Scientist: The target is a Cro/C1-type helix-turn-helix DNA-binding protein from Bacteroidales, possibly a single domain of it: MEKSEVLKKIGSKISELRESRKMSLQDLCDKCDFEKPNLVRIEKGRNNLTIGTLLKICQGLDIKLVDIVDVE

The starting nanobody, numbered sequentially along its chain, is: QVQLQESGGGLVQPGGSLTLSCAASGYTFSDYAMGWFRQAPGKENEGVAAISAYYDTTTYADSVKGRFTISRDNAKDTVYLRMNSLKPEDTAIYYCASGLYYTLRRDAYDYWGQGTQVTVSS

Backbone model:
């Protein structure tokens, strides 16, 4: 699986999980200490992700890391 | 069937302490965030405290910060609210709630308890 495809799938999963929790982009930004443009790029799969960034998102969404990274 | 049952309410003098418990059943408690809400006579239901499912992350209403502590025990499927330095304005029916997102917003919670009365009066 290509890196750009993985990043798009992870970003889409983050958006899906955020919306299922009725969280705005700003709500997740506040919990992760992110700027909104950065979260937008992450959700669109346009940013490379570190493990540290993934863990912040998991904590903000209150999910396990496997819930984001299981992209087939 | 999901059930949430609060206990530990009662009458207490101003400055006193109480600990509320909420026992959960019928679902995987450890996968859910938990919250405490309260409703005083003539007032709207308000969020008091919430705790995350996985990370022990908590949030509190400004009116209770430093006095109340939410905690959970996943081995007992129970969430607690330890209330110290109680004031007459803390008088309310207290409800526990369960959902996927730890927040003080009522609309994020799927399951609700029956409530327990806390009365702070001298």
């Amino acid at each position: 699986m290509e890196k750009s495809e993985v990043l798009k799938k992870i970003g889409s999963k983050i958006s899906e999980l955020r919306e299922s929790r009725k969280m705005s982009l700003q709500d997740l930004c506040d919990k992760c200490d992110f700027e909104k443009p950065n979260l937008v790029r992450i959700e669109k799969g346009r940013n490379n992700l570190t493990i540290g960034t993934l863990l912040k998102i998991c904590q903000g969404l209150d999910i396990k890391l496997v819930d984001i990274v299981d992209v087939e | 069937q999901v059930q949430l049952q609060e206990s530990g309410g009662g009458l207490v003098q101003p400055g006193g302490s109480l600990t509320l418990s909420c026992a959960a059943s019928g679902y995987t408690f450890s996968d859910y965030a938990m919250g405490w809400f309260r409703q005083a006579p003539g007032k709207e239901n308000e969020g008091v405290a919430a705790i995350s499912a996985y990370y022990d992350t908590t949030t509190y209403a400004d009116s209770v910060k430093g006095r109340f502590t939410i905690s959970r025990d996943n081995a007992k499927d129970t969430v607690y609210l330890r209330m110290n330095s109680l004031k007459p304005e803390d008088t309310a029916i207290y409800y526990c709630a369960s959902g996927l997102y730890y927040t003080l917003r009522r609309d994020a919670y799927d399951y609700w308890g029956q409530g327990t009365q806390v009365t702070v009066s001298s």

Colleague: All structures and outcomes here are computed rather than measured, so real binding may differ.

Scientist: What happens with Ser52 to Asn and Ala53 to Lys, in the binder's CDR2?

Colleague: The pair is predicted to be damaging. Originally, Ser52 grazes the target's loop residue Asp62, and the backbone of Ala53 hydrogen-bonds to it. The variant has no reliable placement, perhaps because larger side chains crowd this spot. The starting design remains the baseline.

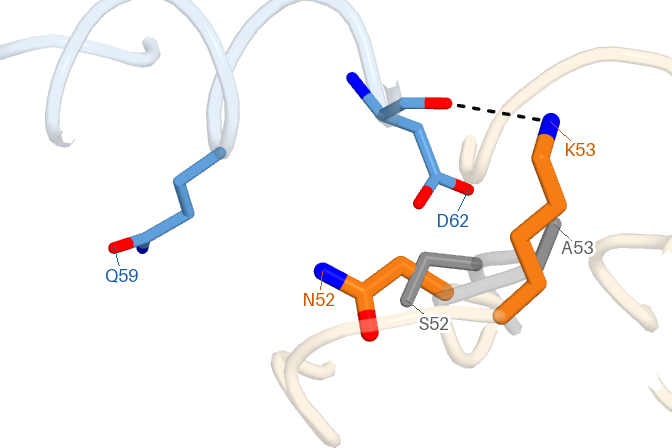
Ser52 to Asn and Ala53 to Lys near target Gln59 and Asp62, with old side chains gray, new ones orange and target residues blue. The close-ups each come from a single predicted structure, whose polar contacts are dashed; a bond that most other predictions lack is treated as absent in the text.

Scientist: And Gly99 to Leu with Tyr102 to Phe, in CDR3?

Colleague: The modelled interaction gets weaker. Gly99 has no lasting target contact, while Tyr102 rests against target Lys31 and Asp62. With the new pose uncertain, the contacts cannot say which replacement matters.

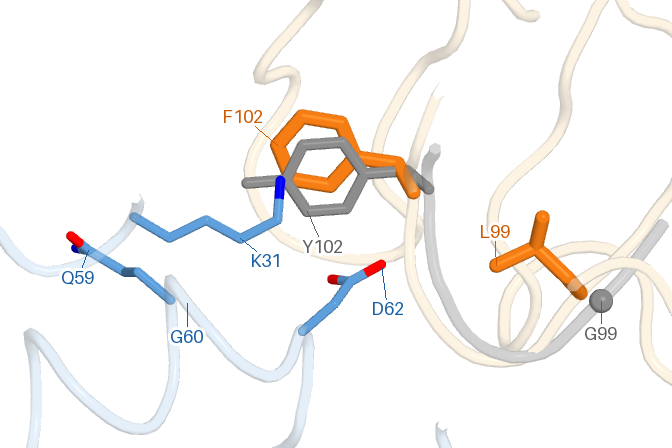
Gly99 to Leu and Tyr102 to Phe near target Lys31, Gln59, Gly60 and Asp62.

Scientist: What about Tyr55 to His in CDR2, with Leu100 to Thr in CDR3?

Colleague: This step is predicted to be damaging. Tyr55 lies against target Cys58, Gln59, Asp62 and Ile63, where a helix runs into a loop, and hydrogen-bonds to the Ile63 backbone. His keeps that bond and adds one to the Cys58 backbone, but packs only against Cys58 and Gln59. Thr100 merely brushes target Arg21 and Asp62, whereas Leu leans on Arg21. Lost packing may outweigh the added bond.

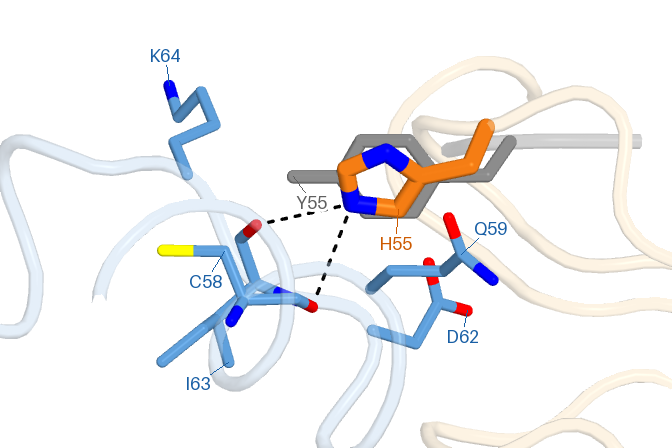
Tyr55 to His beside target Cys58, Gln59, Asp62, Ile63 and Lys64.

Scientist: Suppose CDR3 takes Leu100 to Gly and Tyr101 to Trp.

Colleague: That is predicted to be tolerated, leaving the baseline in place. Gly100 trades packing on target Arg21 for a hydrogen bond from its own backbone. Trp101 keeps tyrosine's contacts with target Arg21, Met23 and Lys31, reaches Asp27 and bonds to the Arg21 backbone. Gains and losses may cancel.

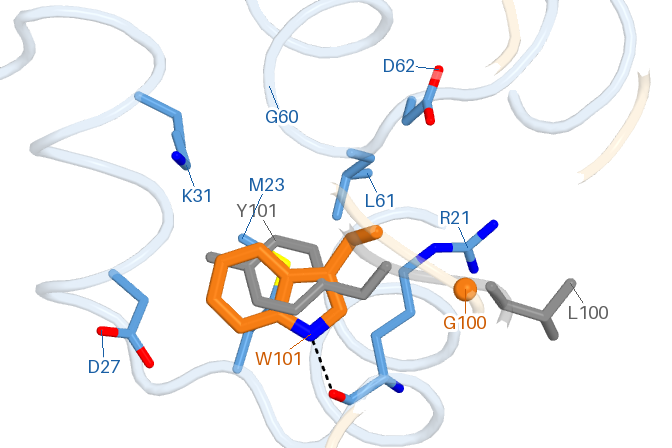
Leu100 to Gly and Tyr101 to Trp near target Arg21, Met23, Asp27 and Lys31.

Scientist: How do Tyr55 to Gln and Tyr101 to Lys fare?

Colleague: The modelled interaction gets much weaker, with no dependable pose. The binder gives up rings at both the target's Cys58 to Ile63 stretch and its Met23 patch, and flexible polar chains may cover those surfaces poorly.

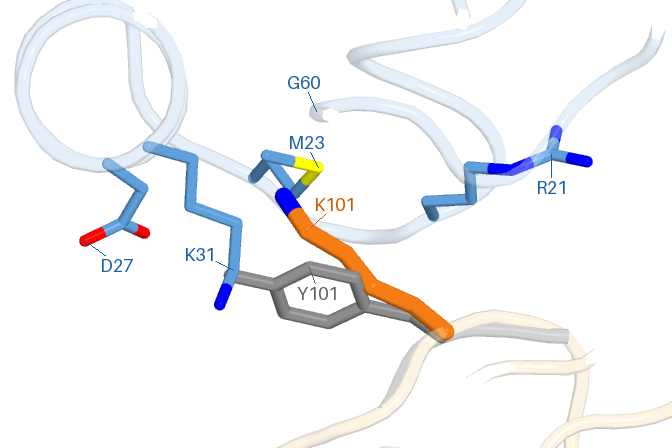
Tyr101 to Lys, overlaid on the earlier pose, near target Arg21, Met23, Asp27 and Lys31.

Scientist: Take Tyr101 to Ser and Tyr102 to Pro.

Colleague: The modelled interaction is about unchanged, so the baseline stays. Ser101 retains only a glancing contact with target Met23, and Pro102 keeps target Asp62 but loses Lys31. The contacts don't explain why this costs so little, but neither tyrosine appears essential.

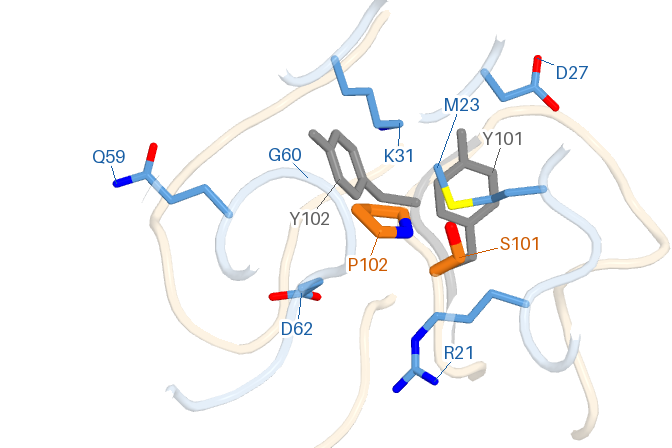
Tyr101 to Ser and Tyr102 to Pro near target Arg21, Met23, Lys31 and Asp62.

Scientist: What comes of Ser52 to Thr with Tyr101 to Arg?

Colleague: They are predicted to be tolerated, though not carried forward. Thr52 sits more snugly against target Asp62 than Ser does. Arg101 keeps target Met23 and exchanges packing on Arg21 and Lys31 for a salt bridge with Asp27 and a bond to the Lys22 backbone. Polar contacts may compensate for the ring.

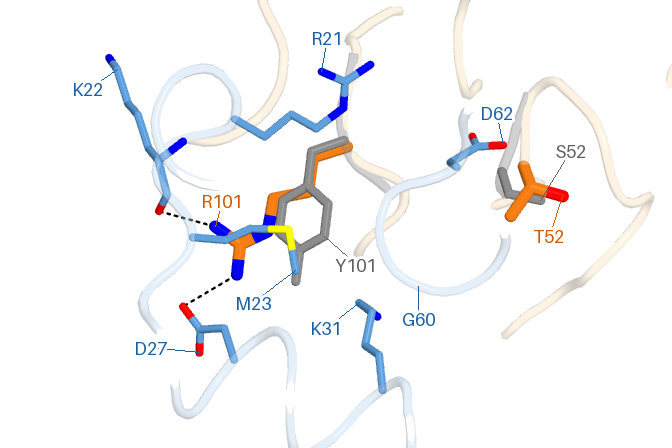
Ser52 to Thr and Tyr101 to Arg near target Lys22, Met23, Asp27 and Asp62.

Scientist: And Tyr55 to Phe with Tyr101 to Lys?

Colleague: The prediction is that they are damaging, and the pose is unresolved. Phe lacks the hydroxyl that probably bonds to the backbone of target Ile63. Since position 101 accepts Ser and Arg in other pairs, I suspect Phe55, although Lys101 could contribute.

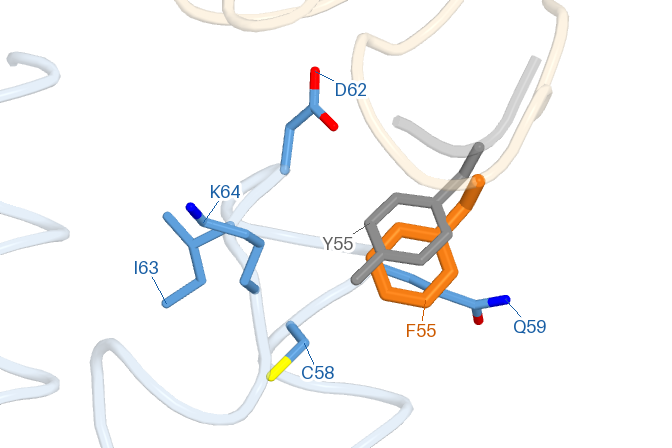
Tyr55 to Phe beside target Cys58, Gln59, Asp62, Ile63 and Lys64.

Scientist: What does Leu100 to Gly do alongside Tyr109 to Val, also in CDR3?

Colleague: Together they are predicted to be severely damaging. Leu100's packing on target Arg21 goes, and no clear pose emerges. Tyr109 has no consistent target contact, but Gly100 is tolerated beside Trp101, so Tyr109 may support the loop's shape, or Gly100 may need that tryptophan.

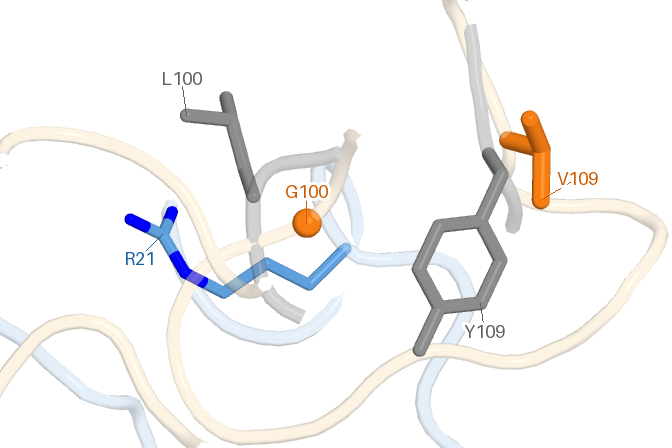
Leu100 to Gly and Tyr109 to Val, overlaid on the earlier pose, with target Arg21.

Scientist: How about Ala53 to His and Tyr55 to Val?

Colleague: The modelled interaction becomes far weaker, and the binder's placement is uncertain. His adds bulk where the binder's backbone meets target Asp62, while Val probably cannot span Cys58 to Ile63 as tyrosine does. Either could be responsible.

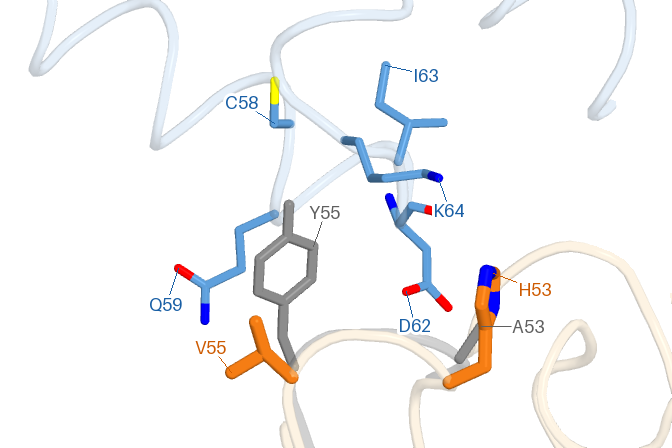
Ala53 to His and Tyr55 to Val near target Cys58, Gln59, Asp62 and Ile63.

Scientist: And the CDR2 neighbours, Tyr54 to Phe and Tyr55 to Lys?

Colleague: This step is predicted to be very damaging. Tyr54 lies along target Asp62, Ile63 and Lys64, with its backbone bonded to Asp62. No trustworthy pose remains. Phe could in principle preserve those contacts, making the lost ring at 55 the likelier cause.

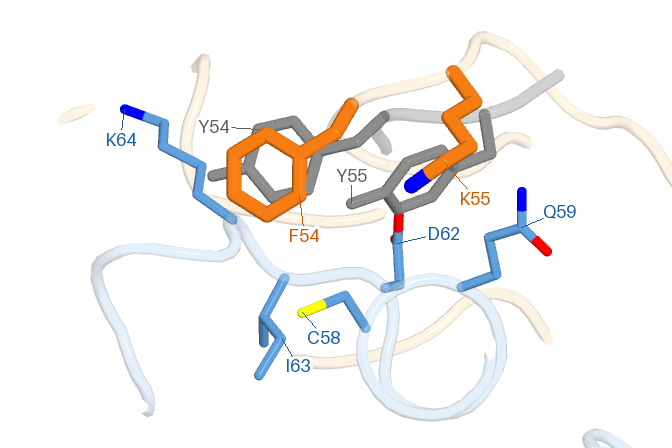
Tyr54 to Phe and Tyr55 to Lys near target Cys58, Gln59, Asp62, Ile63 and Lys64.

Scientist: What happens with Tyr101 to Trp and Tyr102 to Ala?

Colleague: The pair is predicted to be advantageous and becomes the baseline. Trp101 again covers target Arg21, Met23, Asp27 and Lys31, its ring NH probably making the bond to the Arg21 backbone. Ala102 gives up packing on target Lys31 and Asp62, but its backbone bonds to Lys31. A small neighbour may help the large ring settle, though the credit cannot be divided.

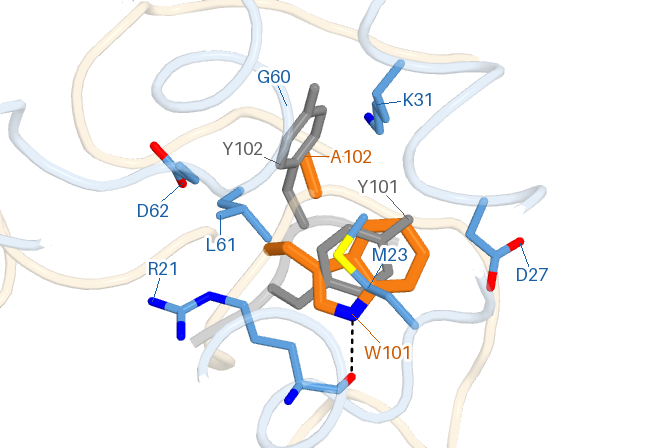
Tyr101 to Trp and Tyr102 to Ala near target Arg21, Met23, Asp27, Lys31 and Asp62.

Scientist: From there, what about Thr59 to Glu in CDR2 and Arg105 to Lys in CDR3?

Colleague: The modelled interaction gets stronger, and both replacements join the baseline. Thr59 has no steady partner, whereas Glu forms a salt bridge with target Lys31. Lys105 drops arginine's bond to the target's Lys22 backbone but keeps the salt bridge that Arg105 makes with Asp27 in the preceding baseline. Matching both charges on that helix plausibly explains the gain.

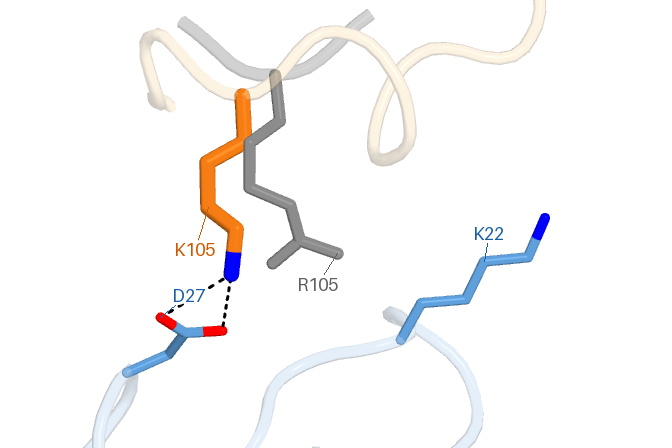
Arg105 to Lys near target Lys22 and Asp27.

Scientist: How do Ala33 to Leu in CDR1 and Tyr55 to Leu fare?

Colleague: They are predicted to be highly damaging, leaving no convincing pose. Ala33 only skims target Asp62, so Leu may crowd it. Leu55 offers neither a flat ring nor a side-chain bond to the target's Ile63 backbone.

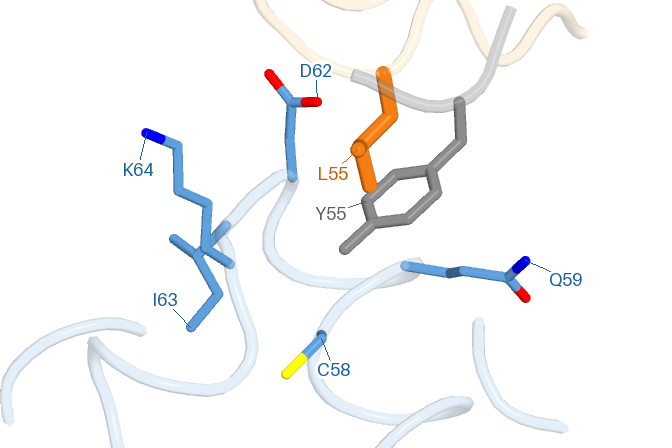
Tyr55 to Leu beside target Cys58, Gln59, Asp62, Ile63 and Lys64.

Scientist: And Ser52 to Thr with Ala108 to Leu, in CDR2 and CDR3 respectively?

Colleague: The modelled interaction holds about level, so neither is kept. Thr52 again fits closer to target Asp62, and Leu108 reaches target Lys22, where Ala has no regular contact. Extra packing against charged loop residues apparently adds little.

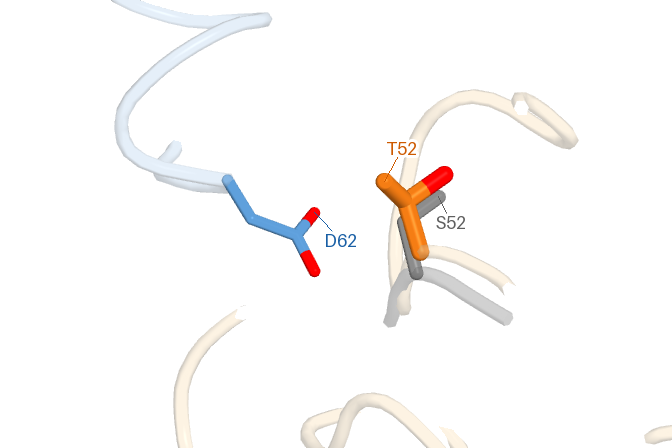
Ser52 to Thr beside target Asp62.

Scientist: What about Tyr55 to Phe with Trp101 to Tyr?

Colleague: The modelled interaction gets weaker. Phe55 still touches target Cys58 and Gln59 but loses Asp62 and Ile63, including the hydrogen bond. Tyr101 loses target Asp27 and the bond to the Arg21 backbone. Both losses may count.

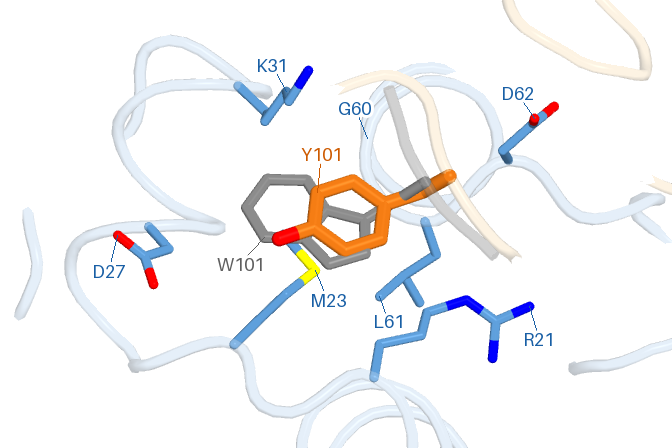
Trp101 to Tyr near target Arg21, Met23, Asp27 and Lys31.

Scientist: Which design is best overall?

Colleague: The one carrying Thr59 to Glu, Tyr101 to Trp, Tyr102 to Ala and Arg105 to Lys. Its predicted interaction is much stronger than at the start, with moderate confidence in the interface.

Its sequence is: QVQLQESGGGLVQPGGSLTLSCAASGYTFSDYAMGWFRQAPGKENEGVAAISAYYDTTEYADSVKGRFTISRDNAKDTVYLRMNSLKPEDTAIYYCASGLWATLKRDAYDYWGQGTQVTVSS

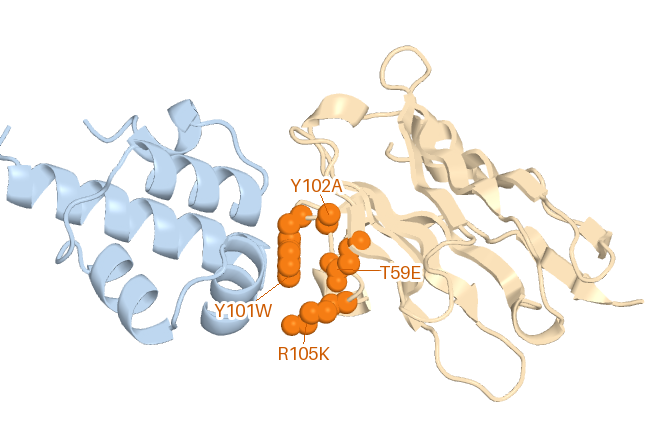
The final complex, with the target pale blue, the binder pale orange and side chains that differ from the start as orange spheres.

Scientist: So what does this target want from a binder?

Colleague: In CDR2, the predictions favor Ala53 and Tyr54 with their backbones bonded to target Asp62, and Tyr55 providing a ring and hydrogen bond across the target's Cys58 to Ile63 stretch. In CDR3, they favor Leu100 against target Arg21 and a broad Trp101 over the Met23 patch beside a small Ala102, although 101 and 102 accept varied chemistry. They also favor complementary charges, with binder Glu59 facing target Lys31 and binder Lys105 facing target Asp27.

Above all, they argue against replacing Tyr55, since every variant doing so is predicted to be damaging, albeit always with another replacement. More tentatively, they discourage bulk at binder positions 33, 53 and 99, and shrinking Tyr109.